# Substitutions in a minibinder against a HicB-like antitoxin

Our target is a HicB-like antitoxin domain-containing protein from Burkholderiaceae.

Target sequence: MQYPLYVRRDGTAGFRASFPDLPRAVVRGHSLDDLKRNAQEVVELMYDRSEQLIPAPTCSTSELQSLDMDDEQGIWMFIEINLTRVTSKAVNVQFSLPESLLQRIDAAAKKRHSTRSTFFTLAAVRELENLDEGPLL

Starting binder sequence: MKFNIYKLELLKKVLEYFKEKKIIPKIYPGRFDGNLYLILKYEGNETFAFKFKNEEEYEKALEIVEEFKKEI

Every structure and binding outcome here comes from computation rather than experiment.

## Trial 1: N4→S/K7→R/N45→D

In a phrase, the prediction for N4→S/K7→R/N45→D is: far worse. In the starting binder, N4 and K7 hydrogen-bond to the backbone of target E72, K7 also pairs with its charge, and N45 makes a backbone hydrogen bond to target Q2. The variant cannot be placed reliably, so we have no new contacts to interpret. The start remains the current lead.

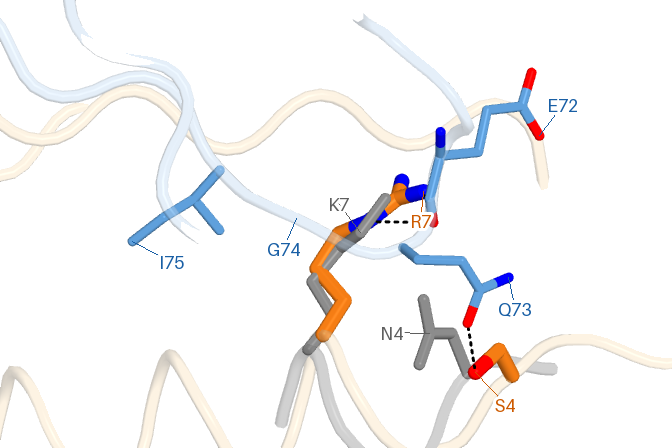
K7→R and N4→S near target E72, Q73, G74 and I75, with old side chains gray, new ones orange and target residues blue. These views use one predicted model apiece and draw its polar contacts as dashes; the text counts only contacts that most of the models share.

## Trial 2: Y6→E/F68→W

Next comes Y6→E/F68→W, a predicted improvement on the current lead. In the binder's first helix, Y6 rests against target R9 and Q73. Glutamate instead forms a salt bridge with R9, taking over from binder E9. Position 68 makes no lasting target contact either way, so the new charge pair is the likelier explanation, though it isn't tested alone. We carry both substitutions forward.

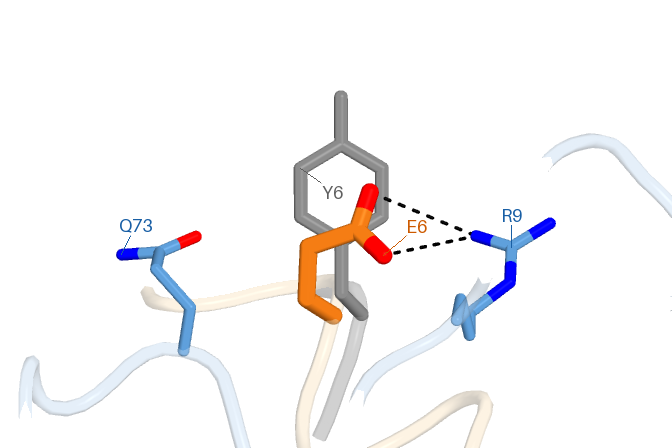
Y6→E with target R9 and Q73.

## Trial 3: K7→R/F48→M

Once K7→R/F48→M is made, the modelled interaction is badly undermined. Arginine reaches the backbone of target E72 but loses lysine's salt bridge, and binder K51 loses its bridge to E72 too. On the binder's third strand, methionine keeps target M77 while trading L32 for I75. Poorer charge pairing may be the cost, and we keep the current lead.

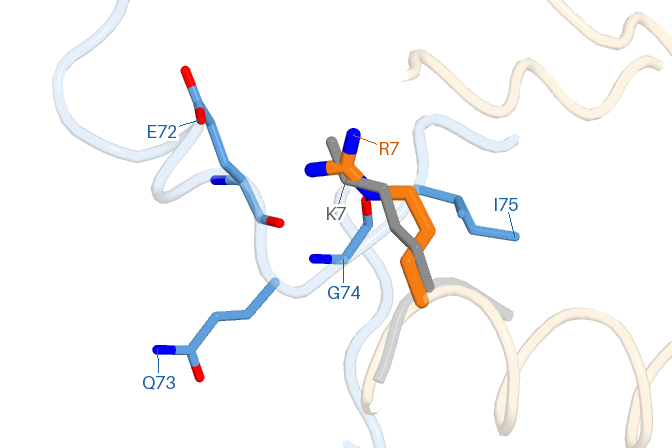
K7→R with target E72, Q73, G74 and I75.

## Trial 4: M1→G/E9→L/A49→V

With M1→G/E9→L/A49→V, predicted binding improves greatly. Binder position 49 keeps its backbone hydrogen bond to target W76, and valine, a branched residue well suited to strands, now reaches target F78. Leucine 9 lies against target R9 as glutamate did, while position 1 stays out of the interface. The added hydrophobic contact plausibly helps, but the three substitutions share the credit. This becomes the current lead.

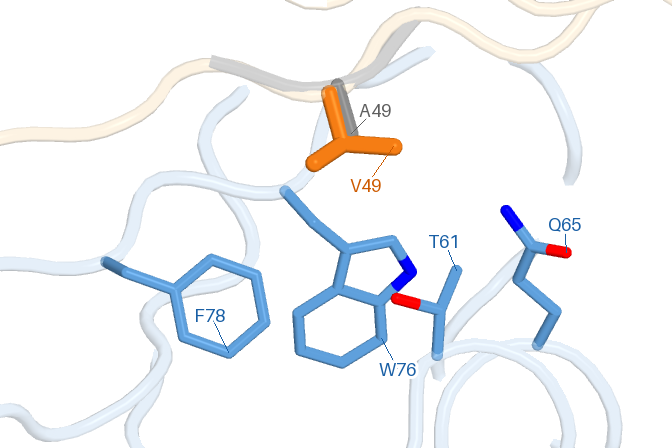
A49→V with target T61, Q65, W76 and F78.

## Trial 5: E6→V/F50→L/K51→A

With E6→V/F50→L/K51→A in place, the binder is predicted to fall far short of the current lead. Valine 6 touches target Q73 but cannot pair with R9. Alanine 51 gives up salt bridges to target D70 and E72 and only grazes Q65, while leucine 50 still meets target I75. Losing three salt bridges probably explains much of this, and we discard the variant.

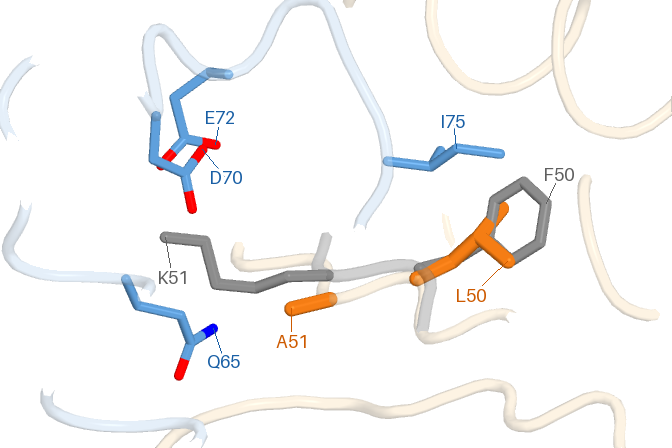
K51→A and F50→L with target Q65, D70, E72 and I75.

## Trial 6: L10→T/Y17→F/F48→M

My one-word summary of the prediction for L10→T/Y17→F/F48→M is: worse. Binder L10 nestles among target R8, R9, F15, G74 and I75, whereas the smaller, more polar threonine reaches only I75. Phenylalanine 17 lacks the hydroxyl that bonds to target K36, and methionine 48 again trades target L32 for I75. Any of these could contribute. The current lead stands.

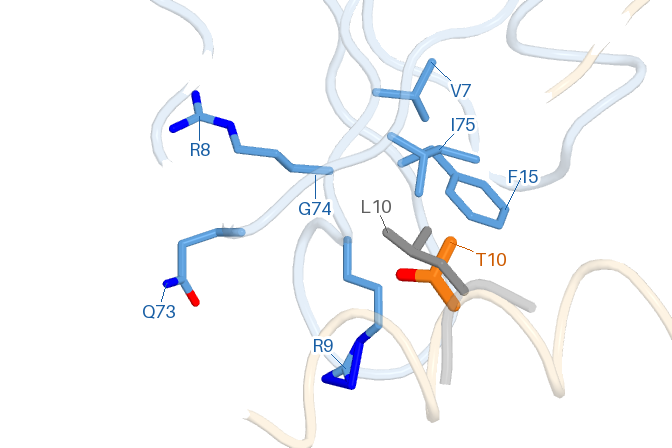
L10→T with target R8, R9, F15, G74 and I75.

## Trial 7: E46→A/T47→F

For E46→A/T47→F, we have a large predicted regression from the current lead. On the third strand, alanine 46 still touches target M77 but loses glutamate's salt bridge to K36. Phenylalanine 47 keeps the backbone bond and side-chain contact with target F78 and also reaches Q2. The missing charge is the visible suspect, though the bulky ring may fit poorly too. We keep neither.

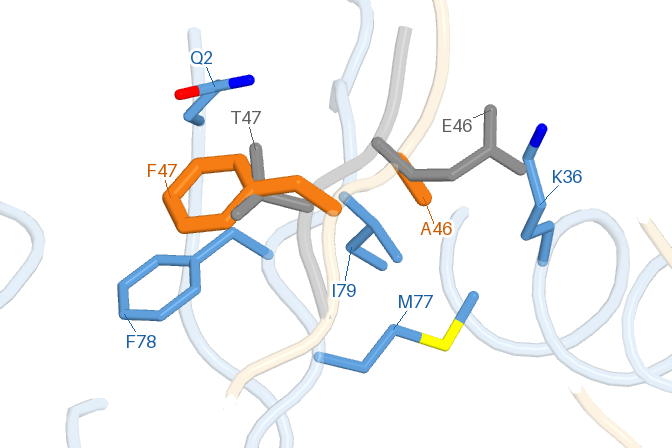
T47→F and E46→A with target Q2, K36, M77 and F78.

## Trial 8: L9→M/Y17→D

Once we make L9→M/Y17→D, the predicted interaction weakens. Methionine 9 lies against target R9 much as leucine does. Aspartate 17 still touches target L32, but it loses the hydrogen bond to K36 and puts a negative charge beside target D33. Repulsion there is a reasonable inference, and the current lead stays.

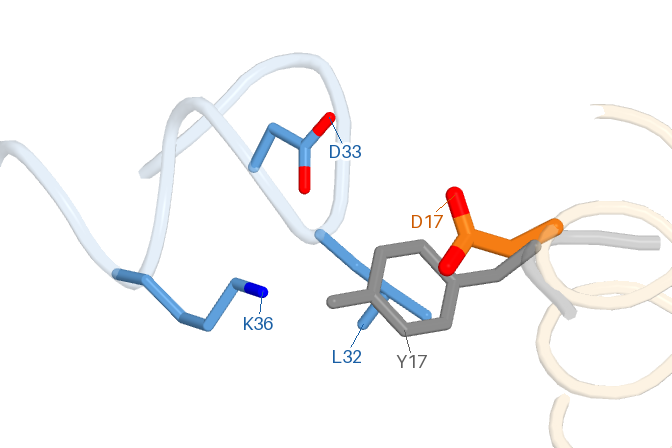
Y17→D with target L32, D33 and K36.

## Trial 9: F48→W/K53→R

With F48→W/K53→R, modelled binding drops. Tryptophan keeps target L32 and M77 and adds V7 and I75, while arginine, in a binder loop, preserves the salt bridge to target E72. Notice, though, that binder N45 loses its bond to target Q2, and binder K51 its bridge to D70. Perhaps the larger side chains shift the strand. We set them aside.

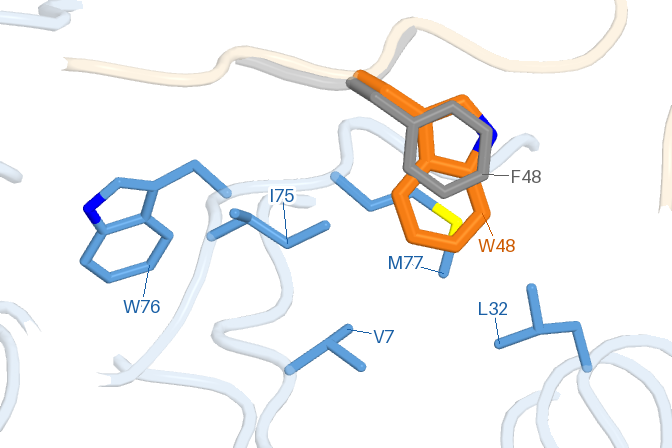
F48→W with target V7, L32, I75 and M77.

## Trial 10: K7→R/Y17→F

Carrying K7→R/Y17→F, the binder is expected to underperform the current lead by a wide margin. Arginine contacts target I75 and the E72 backbone, but binder positions 7 and 51 both lose their salt bridges to E72, as in trial 3. Phenylalanine 17 meets target L32 and D33 without bonding to K36. These conservative-looking swaps seem to cost useful polar contacts, so the current lead holds.

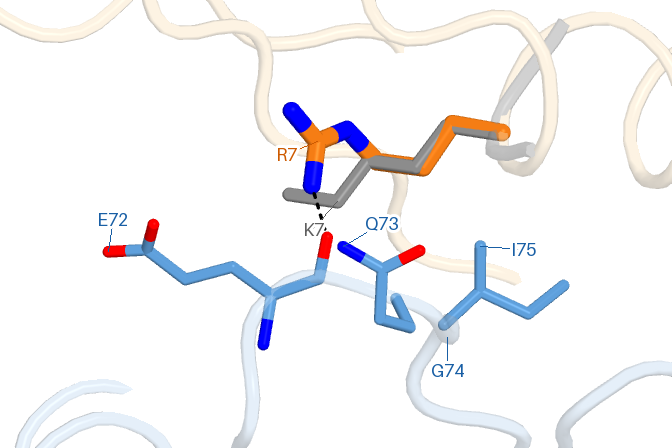
K7→R beside target E72, Q73, G74 and I75.

## Trial 11: Y17→M/T47→A/K53→H

In a word, Y17→M/T47→A/K53→H is predicted to be worse. Methionine 17 keeps target L32 but not the K36 hydrogen bond. Alanine 47 retains both contacts with target F78. Histidine 53, usually uncharged, replaces a salt bridge to target E72 with a hydrogen bond. The polar losses look more telling than the smaller strand residue. Nothing carries forward.

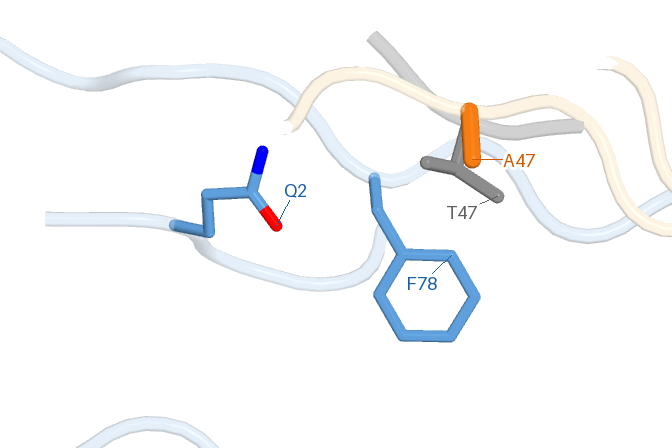
T47→A with target Q2 and F78.

## Trial 12: N45→S/E46→Q/F50→E

Now N45→S/E46→Q/F50→E, which is a steep computed step back from the current lead. The original residues contact target Q2, K36 and M77, and I75, respectively, but the variant has no dependable bound arrangement. Neutralizing the partner of K36 and placing a charge by hydrophobic I75 could both hurt. We keep the current lead.

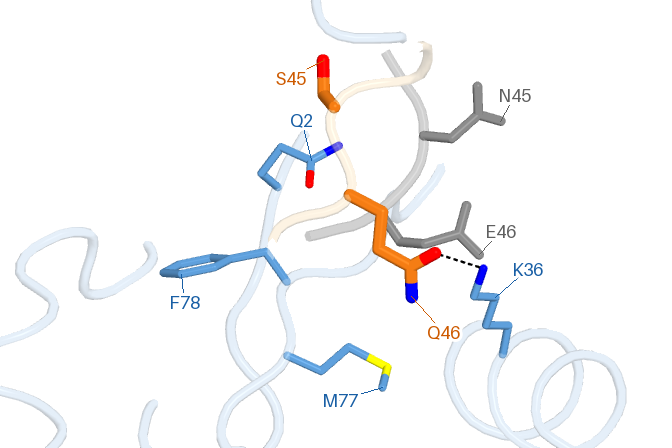
E46→Q and N45→S with target Q2, K36, M77 and F78.

## Trial 13: F48→W/F50→D

After F48→W/F50→D, the predicted interaction is severely weakened. The two phenylalanines cover target L32, M77 and I75; without them, no trustworthy complex emerges. Tryptophan 48 still docks in trial 9, so suspicion falls on aspartate 50, whose charge would be costly to bury. This variant is dropped.

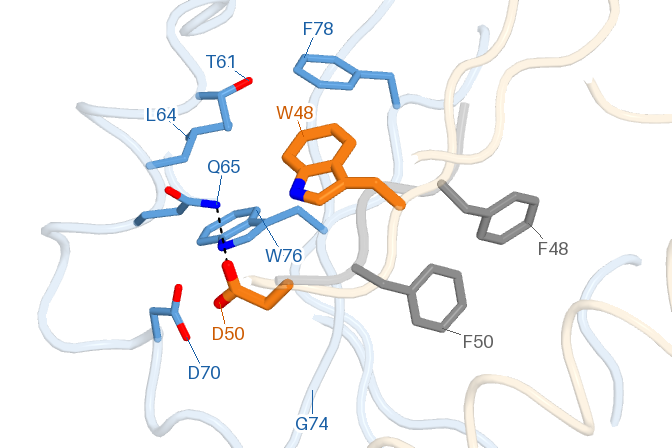
F48→W and F50→D with target T61, Q65, D70, W76 and F78.

## Trial 14: E6→Y/F48→L

With E6→Y/F48→L, predicted binding weakens sharply. The restored tyrosine touches target Q73 but forms no salt bridge with R9, and binder position 9, now leucine, cannot supply one. Leucine 48 keeps target M77 and loses L32, while binder Y17 switches its hydrogen bond from target K36 to D33. This fits a role for E6 without isolating it. The current lead remains.

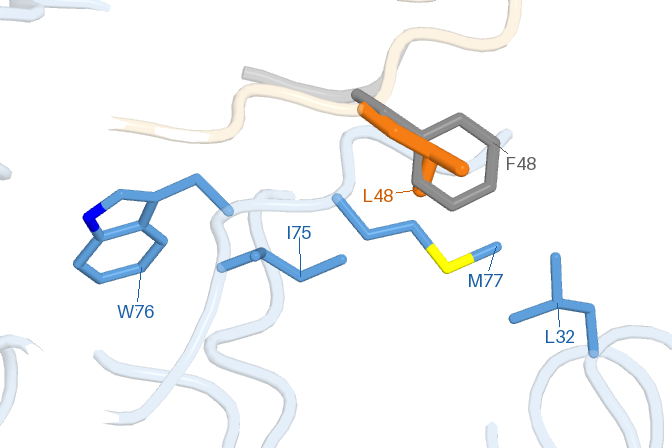
F48→L with target L32, I75, W76 and M77.

## Trial 15: K13→I/K53→R

With K13→I/K53→R in place, the binder is predicted to trail the current lead. Isoleucine, in the first helix, still lies against target F15, and arginine still pairs with target E72. The cost may be indirect, since binder K7 and K51 both lose their bridges to E72. We keep neither substitution.

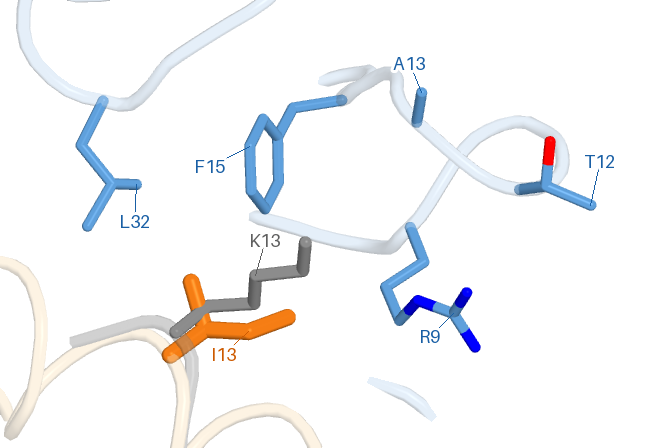
K13→I with target R9, T12, A13, F15 and L32.

## Trial 16: N4→S/K13→S/F48→A

If I sum up the prediction for N4→S/K13→S/F48→A in a word, it's neutral. The serines preserve the hydrogen bond to target Q73 and the contact with F15. Alanine 48 only brushes target W76 and M77, although binder V14 now meets L32. Binder K7 and K51 also lose one salt bridge each. The contacts don't explain this tolerance, and they caution us against calling F48 or every bridge essential. The current lead is retained.

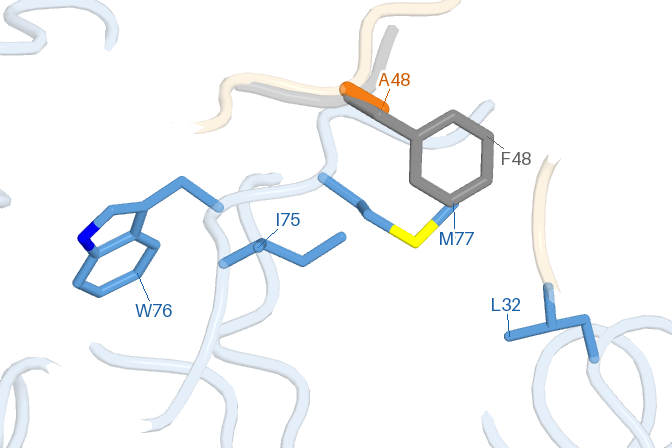
F48→A with target L32, I75, W76 and M77.

## Trial 17: K13→Q/Y17→M

Here is K13→Q/Y17→M, a predicted regression from the current lead. Glutamine keeps target F15 and adds a hydrogen bond to R9. Methionine keeps target L32 but again forfeits the bond to K36, and binder E46 now sits near the like-charged target D33. The new bond apparently cannot compensate, so we move on without them.

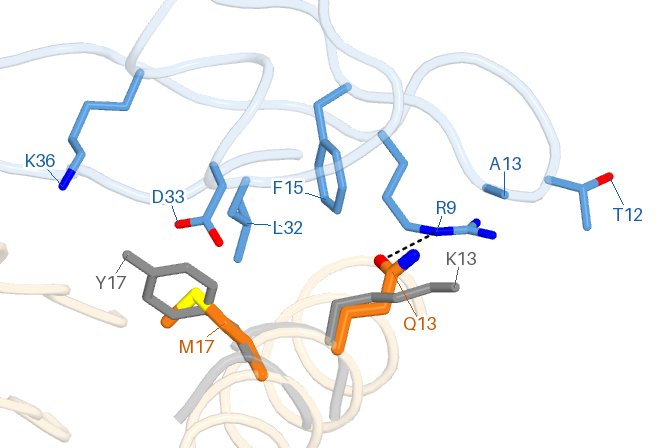
K13→Q and Y17→M with target R9, F15, L32, D33 and K36.

## Trial 18: K13→N/V49→I

Once K13→N/V49→I is made, the computed interaction is weaker. Asparagine still touches target F15. Isoleucine keeps valine's contacts with target W76 and F78 and adds T61, while binder K53 loses its close packing against E72 but keeps the salt bridge. These small shifts offer no clear explanation, and the current lead stays.

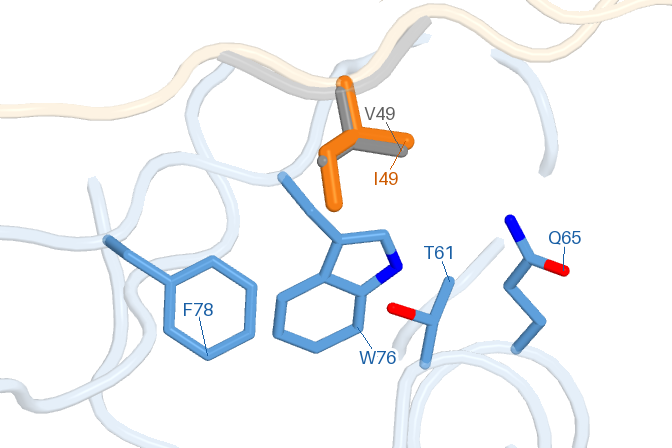
V49→I with target T61, Q65, W76 and F78.

## The resulting design and what the target wants

The best design overall comes from trial 4 and carries M1→G/Y6→E/E9→L/A49→V/F68→W. Its interface is modelled with confidence, and it is predicted to bind far better than the start.

Final binder sequence: GKFNIEKLLLLKKVLEYFKEKKIIPKIYPGRFDGNLYLILKYEGNETFVFKFKNEEEYEKALEIVEEWKKEI

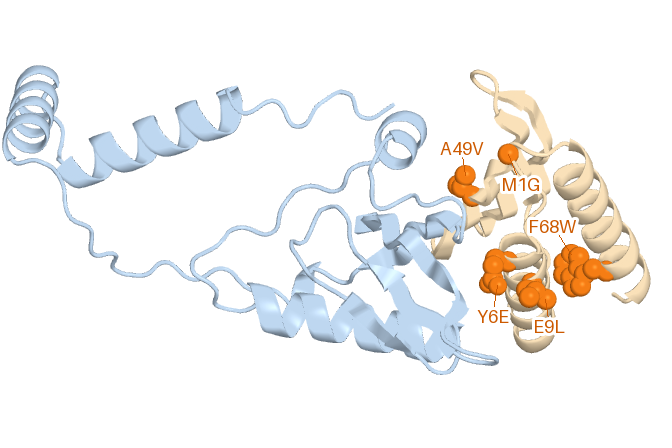
The whole final complex, with the target pale blue, the binder pale orange and side chains that differ from the start as orange spheres.

Since substitutions always come in groups, advice on single positions is inference. The predictions favor a binder strand that pairs, through the backbone at 47 and 49, with target F78 and W76. They favor valine at 49 and a hydrophobic residue, here phenylalanine, at 50 against target I75. Position 48 is less clear: alanine is tolerated in one combination, while variants with methionine, leucine or tryptophan all fare worse.

Along the binder's first helix, the predictions favor glutamate 6 for target R9, with leucine 9 alongside, leucine 10 against target F15 and I75, and tyrosine 17 to both touch target L32 and hydrogen-bond to K36. Around the edges they favor complementary charge: binder E46 for target K36, and lysines 7, 51 and 53 for the acidic loop bearing D70 and E72.

They disfavor acidic residues at binder positions 17 and 50, arginine at 7, and removing the charges at 6, 46 or 51. Nor do they reward bulk for its own sake: variants with larger side chains at 47, 48 and 49 gain contacts, yet are predicted to bind less well.